# Designing a minibinder against a Halieaceae RNA 2',3'-cyclic phosphodiesterase

Target, RNA 2',3'-cyclic phosphodiesterase from Halieaceae: MRLFFALELPGNLALKIADWRQRQLPVLGRPVPPANFHITLAFLGEMREPQLEQLCAQTDELLERRTFTSAEIHLDQVGYWPRPGIYWLGPQRWPETLDELAGALSTRGNAVGARRKRGDFRPHLTLFRGCEEAPPAPTAGCSFGLPYRGFSLMESRNGRQGVSYNSIARWNFSSLNGC

Starting binder: MSDDDDDGFTYPGDVNVEDAYDPSGNAIARASFNEIKGYYRVRLLDKDGRVYEIQAFRTEAEAREFVAIQKER

Predicted complex (target, then binder):
């Protein structure tokens, strides 16, 4: 099973982003379907069922030992990464606790055999893949509020019509701010 | 290299707006305006001088603010 941790988007938000993309950006690559929009927190790679079971147990323990807070990020910048050839939408600024969550989830993945991922955590939503040129400035700016109260373990599956993602487990943070 | 853009990210009509450097003197960001295309870009550079990220902006103020953020990092 090819796995990763992510923030999922509400369906209505995903559709608003896709509509904005169609109106405000040129098509320079393959558009990511709105059903596939997400923000990756930690890539885990290929795992077997025993590793998955251990990962879920360790993730349960993480949330028992540490408090993570519900928050909101604003997806308000568009950028291009030449090496992977992707255009993305992301926050200019985000809570430090999101960095801490991503780091903690990556550490749990490594403990069950996931390969270490290099580089800093950079939250982003992929808009286009296979892009060979940097995009022009969007015709109009954007800011999409993405509230999150937890995170999901996602499975990636390749098919003839591209990749699909399924949530196989979800965790919610504590609802009490003073806990 | 005699290409129009030796890193693939410089175009005819580019005018420099601002460069930023880390404390060791390495370039970390280059902001430019393109007089032909009519928008600003900021190119982010890694320690090897390779461009790893590009953002485009409609205004100089947005571009300069983005450069300033990179200096804080």
């Amino acid at each position: 099973m090819r796995l990763f941790f992510a923030l999922e988007l509400p369906g209505n938000l995903a559709l608003k982003i896709a509509d904005w993309r169609q109106r405000q950006l040129p098509v320079l690559g393959r558009p990511v379907p709105p059903a596939n929009f997400h923000i990756t927190l930690a890539f885990l790679g290929e795992m077997r069922e025993p590793q998955l079971e251990q990962l879920c147990a360790q993730t349960d323990e993480l949330l028992e030992r540490r408090t993570f807070t519900s928050a909101e990020i604003h997806l308000d910048q568009v950028g291009y990464w030449p090496r992977p050839g992707i255009y993305w939408l992301g926050p200019q600024r985000w809570p430090e606790t999101l960095d801490e969550l991503a780091g903690a989830l990556s550490t749990r993945g490594n403990a069950v055999g996931a390969r270490r991922k290099r580089g800093d955590f950079r939250p982003h939503l992929t808009l286009f893949r296979g892009c060979e040129e940097a995009p022009p400035a969007p015709t109009a700016g954007c800011s999409f509020g993405l509230p999150y109260r937890g995170f999901s373990l996602m499975e990636s599956r390749n098919g003839r019509q591209g990749v699909s993602y399924n949530s196989i487990a979800r965790w919610n943070f504590s609802s009490l701010n003073g806990c | 290299m005699s290409d129009d853009d030796d890193d693939g990210f410089t175009y005819p009509g580019d005018v420099n707006v601002e460069d930023a450097y880390d404390p060791s003197g390495n370039a970390i960001a280059r902001a430019s305006f393109n007089e032909i295309k009519g928008y600003y870009r900021v190119r982010l550079l890694d320690k090897d001088g390779r461009v790893y990220e590009i953002q485009a902006f409609r205004t100089e103020a947005e571009a300069r603010e983005f450069v300033a953020i990179q200096k804080e990092r």

Every structure here, and every effect on binding, is a computational prediction rather than a measurement.

## Y52F

The predicted verdict on Y52F is beneficial. Binder position 52, on strand 4, only grazes the target's Tyr80, Trp81 and Pro82 with either ring. Dropping the hydroxyl might make this edge easier to shield from water, but the contacts show no cause for the gain. This mutant becomes the reference, the best design so far, against which later swaps are judged.

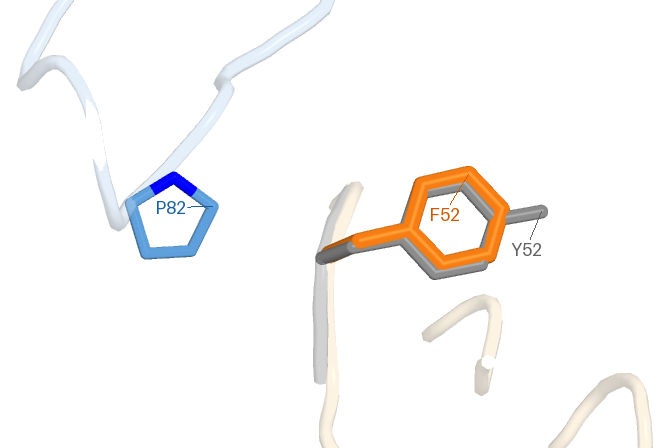
Y52F near target Pro82, with the old side chain gray, the new one orange and target residues blue. Here and below, any dashes link polar atoms that lie close in one sampled model; the text follows the consensus of the predictions, so the two can differ.

## Q55V

Q55V is expected to leave binding about unchanged. Gln55, on strand 4, rests against target Val78, whereas valine lies against Gln77 and Trp88. Elsewhere, binder Ile54, Phe66 and Arg73 pick up target Pro82, Gln77 and Trp94, respectively. Extra contacts need not add up to a better design, and Gln55 stays.

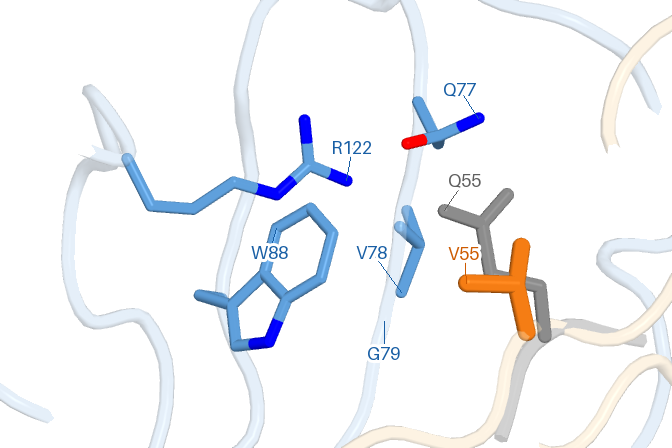
Q55V with target Gln77, Val78, Gly79, Trp88 and Arg122.

## E65A

In the prediction, E65A roughly matches the reference. Glu65, on helix 1, just brushes target Gln92, and alanine makes no lasting contact. The glutamate seems to contribute little, and the swap is not kept.

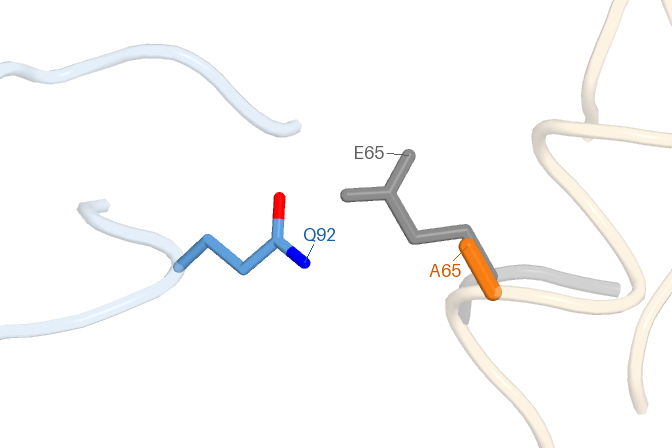
E65A beside target Gln92.

## A56Y

A56Y is likely a setback. Ala56, on strand 4, sits against target Ala137. Tyrosine reaches much further, touching Val78, Gly79, Tyr87 and Pro135 through Ala137, and the residue hydrogen-bonds to Gln77 and the backbones of Val78 and Pro135.

Other binder residues pay for this. Although Phe9 gains target Ala134, Ile54 loses it, Gln55 loses Val78 and Ile69 loses Gln92. The large ring probably shifts the binder out of its former fit. Alanine stays.

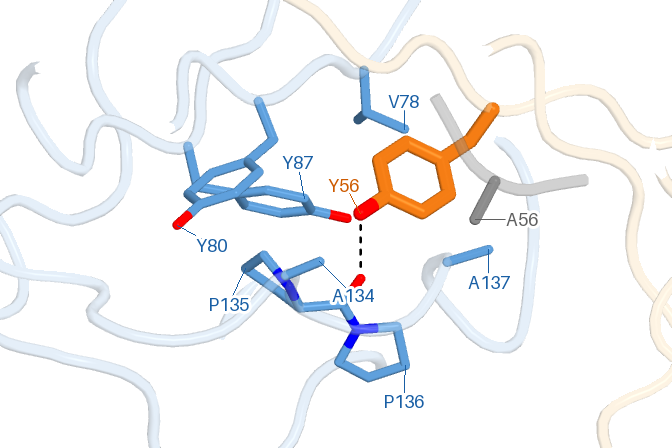
A56Y among target Val78, Tyr80, Tyr87 and Ala134 through Ala137.

## E53Q+Q55N+A56P

The computed effect of E53Q+Q55N+A56P is beneficial. All three swaps lie on strand 4. Gln53 keeps the glutamate's hydrogen bond to target Trp81 and its packing against Trp81 and Trp88, but gives up a salt bridge to Arg122. Asn55 exchanges packing on Val78 for a hydrogen bond to that residue's backbone. Pro56 adds Val78 and Pro136 to alanine's contact with Ala137, plausibly because a compact nonpolar ring suits this patch.

Binder Phe66 and Arg73 also gain target Gln77 and Trp94, though they did so in Q55V without benefit. No single swap can take the credit, and all three enter the reference.

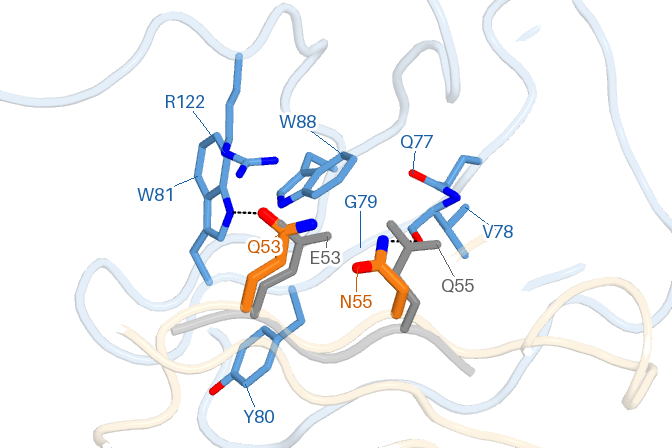
E53Q and Q55N with target Gln77 through Trp81, Trp88 and Arg122.

## Q53I

Q53I is predicted to weaken binding greatly. Isoleucine still touches target Trp81 and now meets Arg122, but it loses Trp88 and cannot hydrogen-bond through its side chain. Glutamate and glutamine both make the bond to Trp81, which suggests that this site needs an unbranched stem with a polar tip. A new salt bridge from binder Glu65 to target Arg93 does not compensate, so Gln53 stays.

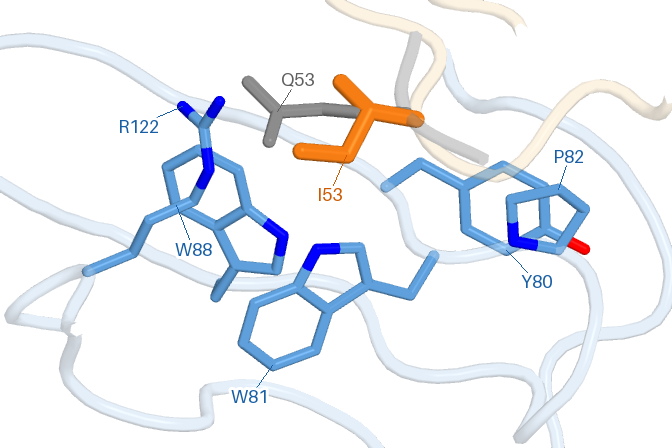
Q53I with target Tyr80, Trp81, Pro82, Trp88 and Arg122.

## E65Q

E65Q comes out about level with the reference in the model. Glutamine skims target Gln92 just as glutamate does. As with alanine, removing the charge here matters little, and Glu65 is retained.

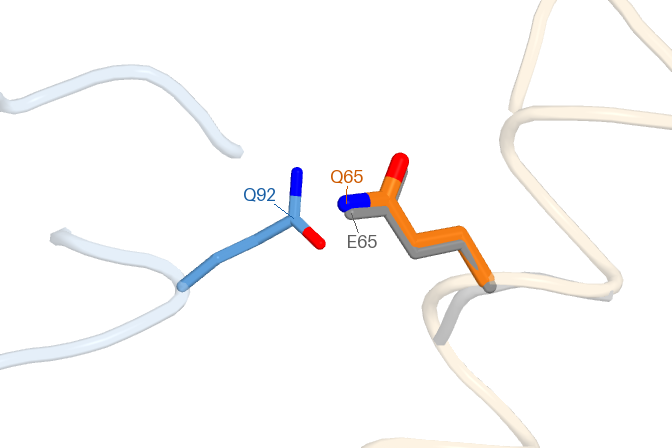
E65Q beside target Gln92.

## Q70E

Q70E is likely an improvement. Gln70, on helix 1, hardly reaches target Arg122, while glutamate forms a salt bridge with it. The two side chains are nearly the same size, so charge is the probable cause. Arg122 regains an acidic partner, having lost one with E53Q. Glu70 joins the reference.

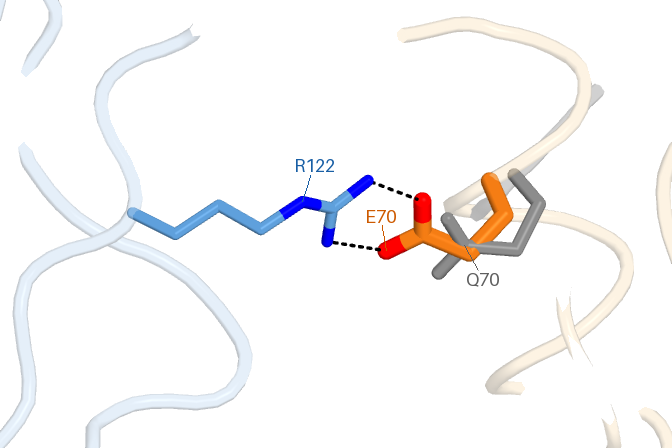
Q70E beside target Arg122.

## P56N

The model's verdict on P56N is detrimental. Asparagine keeps target Ala137 and hydrogen-bonds to the backbone of Pro135, but gives up proline's packing against Val78 and Pro136. Binder Phe52 gains target Arg122, while Phe66 loses Gln92.

Both tyrosine and asparagine bond to Pro135 from this position, and both fare worse. A snug nonpolar fit appears to be worth more than that bond. Pro56 stays.

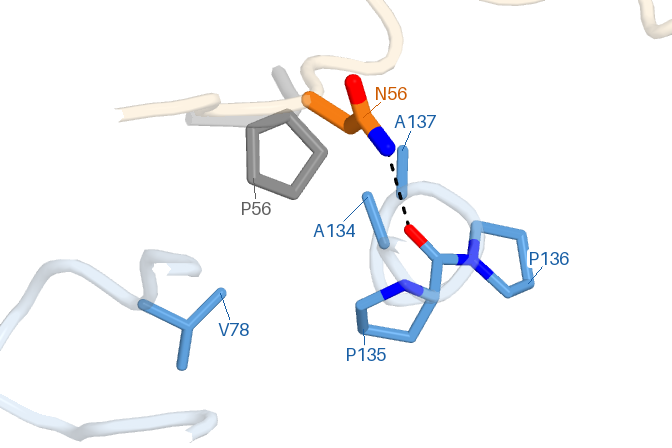
P56N with target Val78 and Ala134 through Ala137.

## R73W

R73W is expected to weaken binding sharply. Arg73, the binder's last residue, hydrogen-bonds to the backbone of target Gln92 and lies against Trp94, although it also sits near the like charge of Arg122. Tryptophan removes that possible repulsion but finds no stable contact, and binder Phe66 loses Gln92 as well. The long, flexible arginine probably fastens this end of the binder in a way a rigid ring cannot, and it is retained.

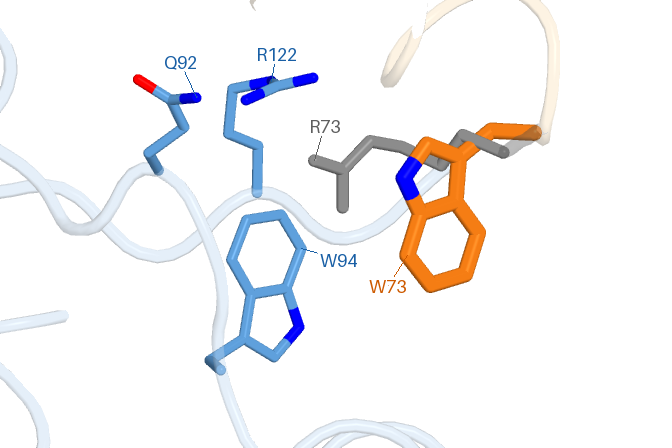
R73W with target Gln92, Trp94 and Arg122.

## F52Y

F52Y is predicted to perform about as well as the reference. This swap undoes the first one. Either ring only grazes target Tyr80, Trp81 and Pro82; tyrosine drops a faint contact with Arg122, and binder Gln53 gains a hydrogen bond to that arginine. Phenylalanine's earlier advantage does not reappear, so it may depend on the surrounding sequence. Phe52 stays.

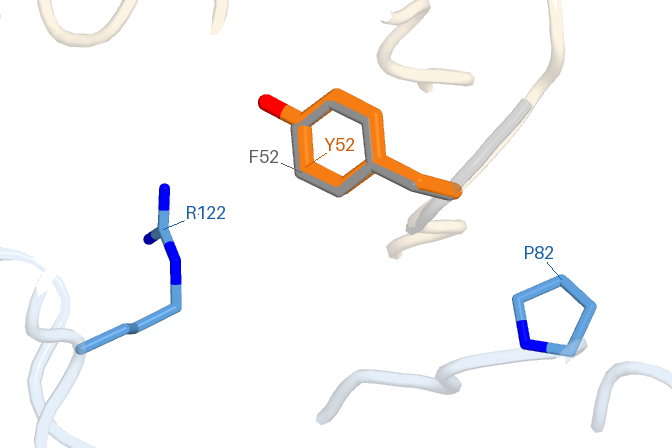
F52Y near target Pro82 and Arg122.

## E35R

E35R is likely a wash. Binder position 35 lies in a loop and makes no lasting contact with the target as either residue. That probably explains why even a charge reversal goes unnoticed. Glu35 remains.

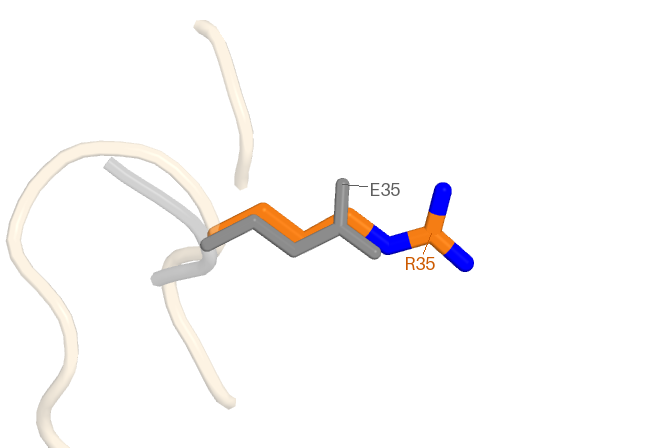
E35R, with no target residue close enough to be drawn.

## Y39E+R58F+E65Y

The predicted effect of Y39E+R58F+E65Y is severely detrimental. In the reference, Tyr39 on strand 3 rests on target Pro136 and Ala137, loop residue Arg58 rests on Ala140, and Glu65 brushes Gln92. The model cannot place the mutant with confidence, so its new contacts are unknown.

Replacing an aromatic ring with a charge beside a nonpolar patch is a plausible culprit, but the swaps cannot be separated. None is kept.

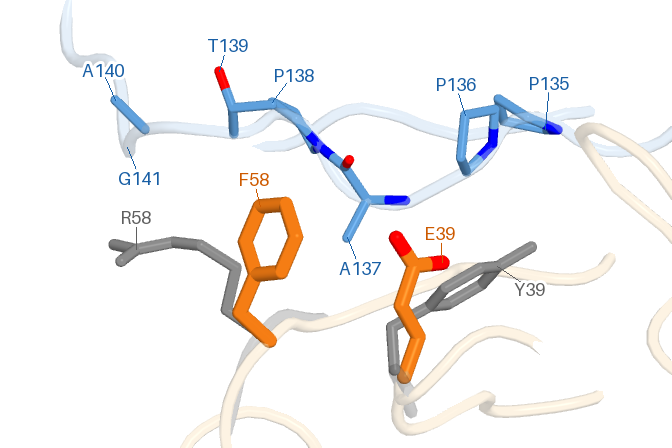
R58F and Y39E laid onto the reference pose, with target Pro135 through Gly141.

## I54G

I54G is expected to weaken binding drastically. Ile54, on strand 4, makes a backbone-to-backbone hydrogen bond with target Tyr80 and packs against Tyr80 and Ala134. With glycine, no reliable binding position emerges. Glycine has the backbone atoms for that bond, but it removes the packing and favors strands poorly, so it may loosen the pairing too. Ile54 stays.

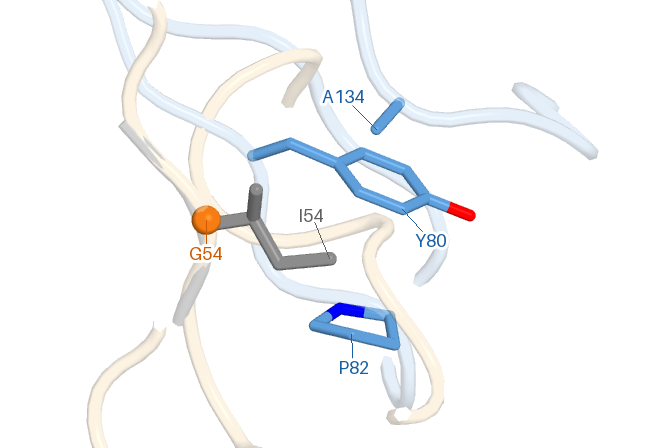
I54G laid onto the reference pose, with target Tyr80, Pro82 and Ala134.

## F9L

By computation, F9L roughly ties with the reference. At this binder loop position, leucine rests on target Pro82 as phenylalanine does. The contact seems not to require an aromatic ring. Phe9 is retained.

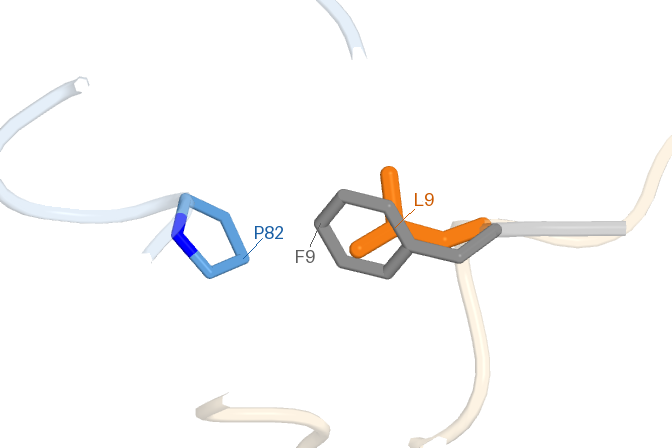
F9L beside target Pro82.

## F66Y

F66Y probably makes little difference. Both rings, on helix 1, lie against target Gln77 and Gln92, and binder Phe52 gains packing with Arg122 in the mutant. The added hydroxyl finds no evident partner, and Phe66 stays.

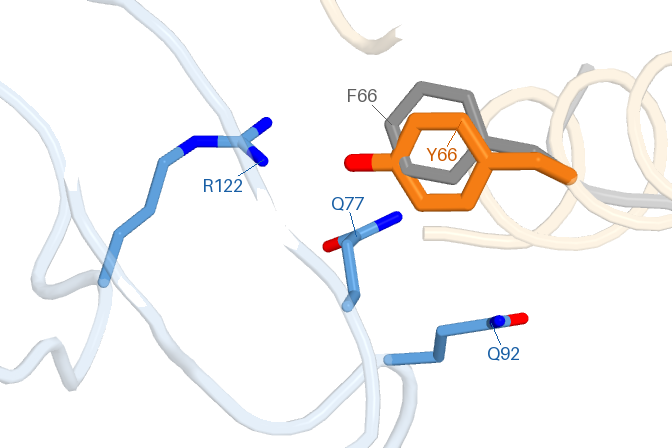
F66Y with target Gln77, Gln92 and Arg122.

## The final design and what the target favors

The best design carries Y52F+E53Q+Q55N+A56P+Q70E. It is predicted to be far better than the start, with a confidently modelled interface.

Final binder: MSDDDDDGFTYPGDVNVEDAYDPSGNAIARASFNEIKGYYRVRLLDKDGRVFQINPFRTEAEAREFVAIEKER

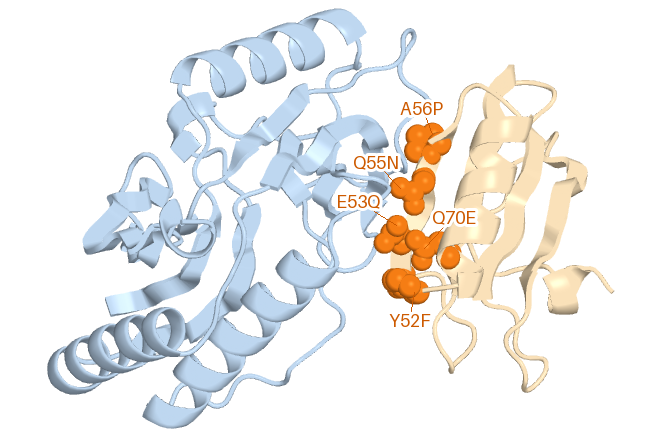
The final complex, with the target pale blue, the binder pale orange and side chains that differ from the start as orange spheres.

The predictions favor an interface built on binder strand 4, paired with the target strand around Tyr80. Position 54 wants a strand-forming hydrophobic residue such as isoleucine, and position 53 a polar tip that can bond to target Trp81. Asn55 and Pro56 belong to the best combination, though their separate gains are unknown. Position 56 appears to suit a compact nonpolar side chain against target Val78, Pro136 and Ala137.

At the binder's far end, the predictions favor glutamate at 70, facing target Arg122, and arginine at 73, reaching Gln92 and Trp94. Tyr39 and Arg58 are prudent to keep, although neither was changed alone. Binder positions 9, 35, 65 and 66 tolerate the single swaps tried, and 52 accepts either ring in the final setting.

The swaps to avoid, by these predictions, are glycine at 54, isoleucine at 53, tyrosine or asparagine at 56, tryptophan at 73, and the combination Y39E+R58F+E65Y.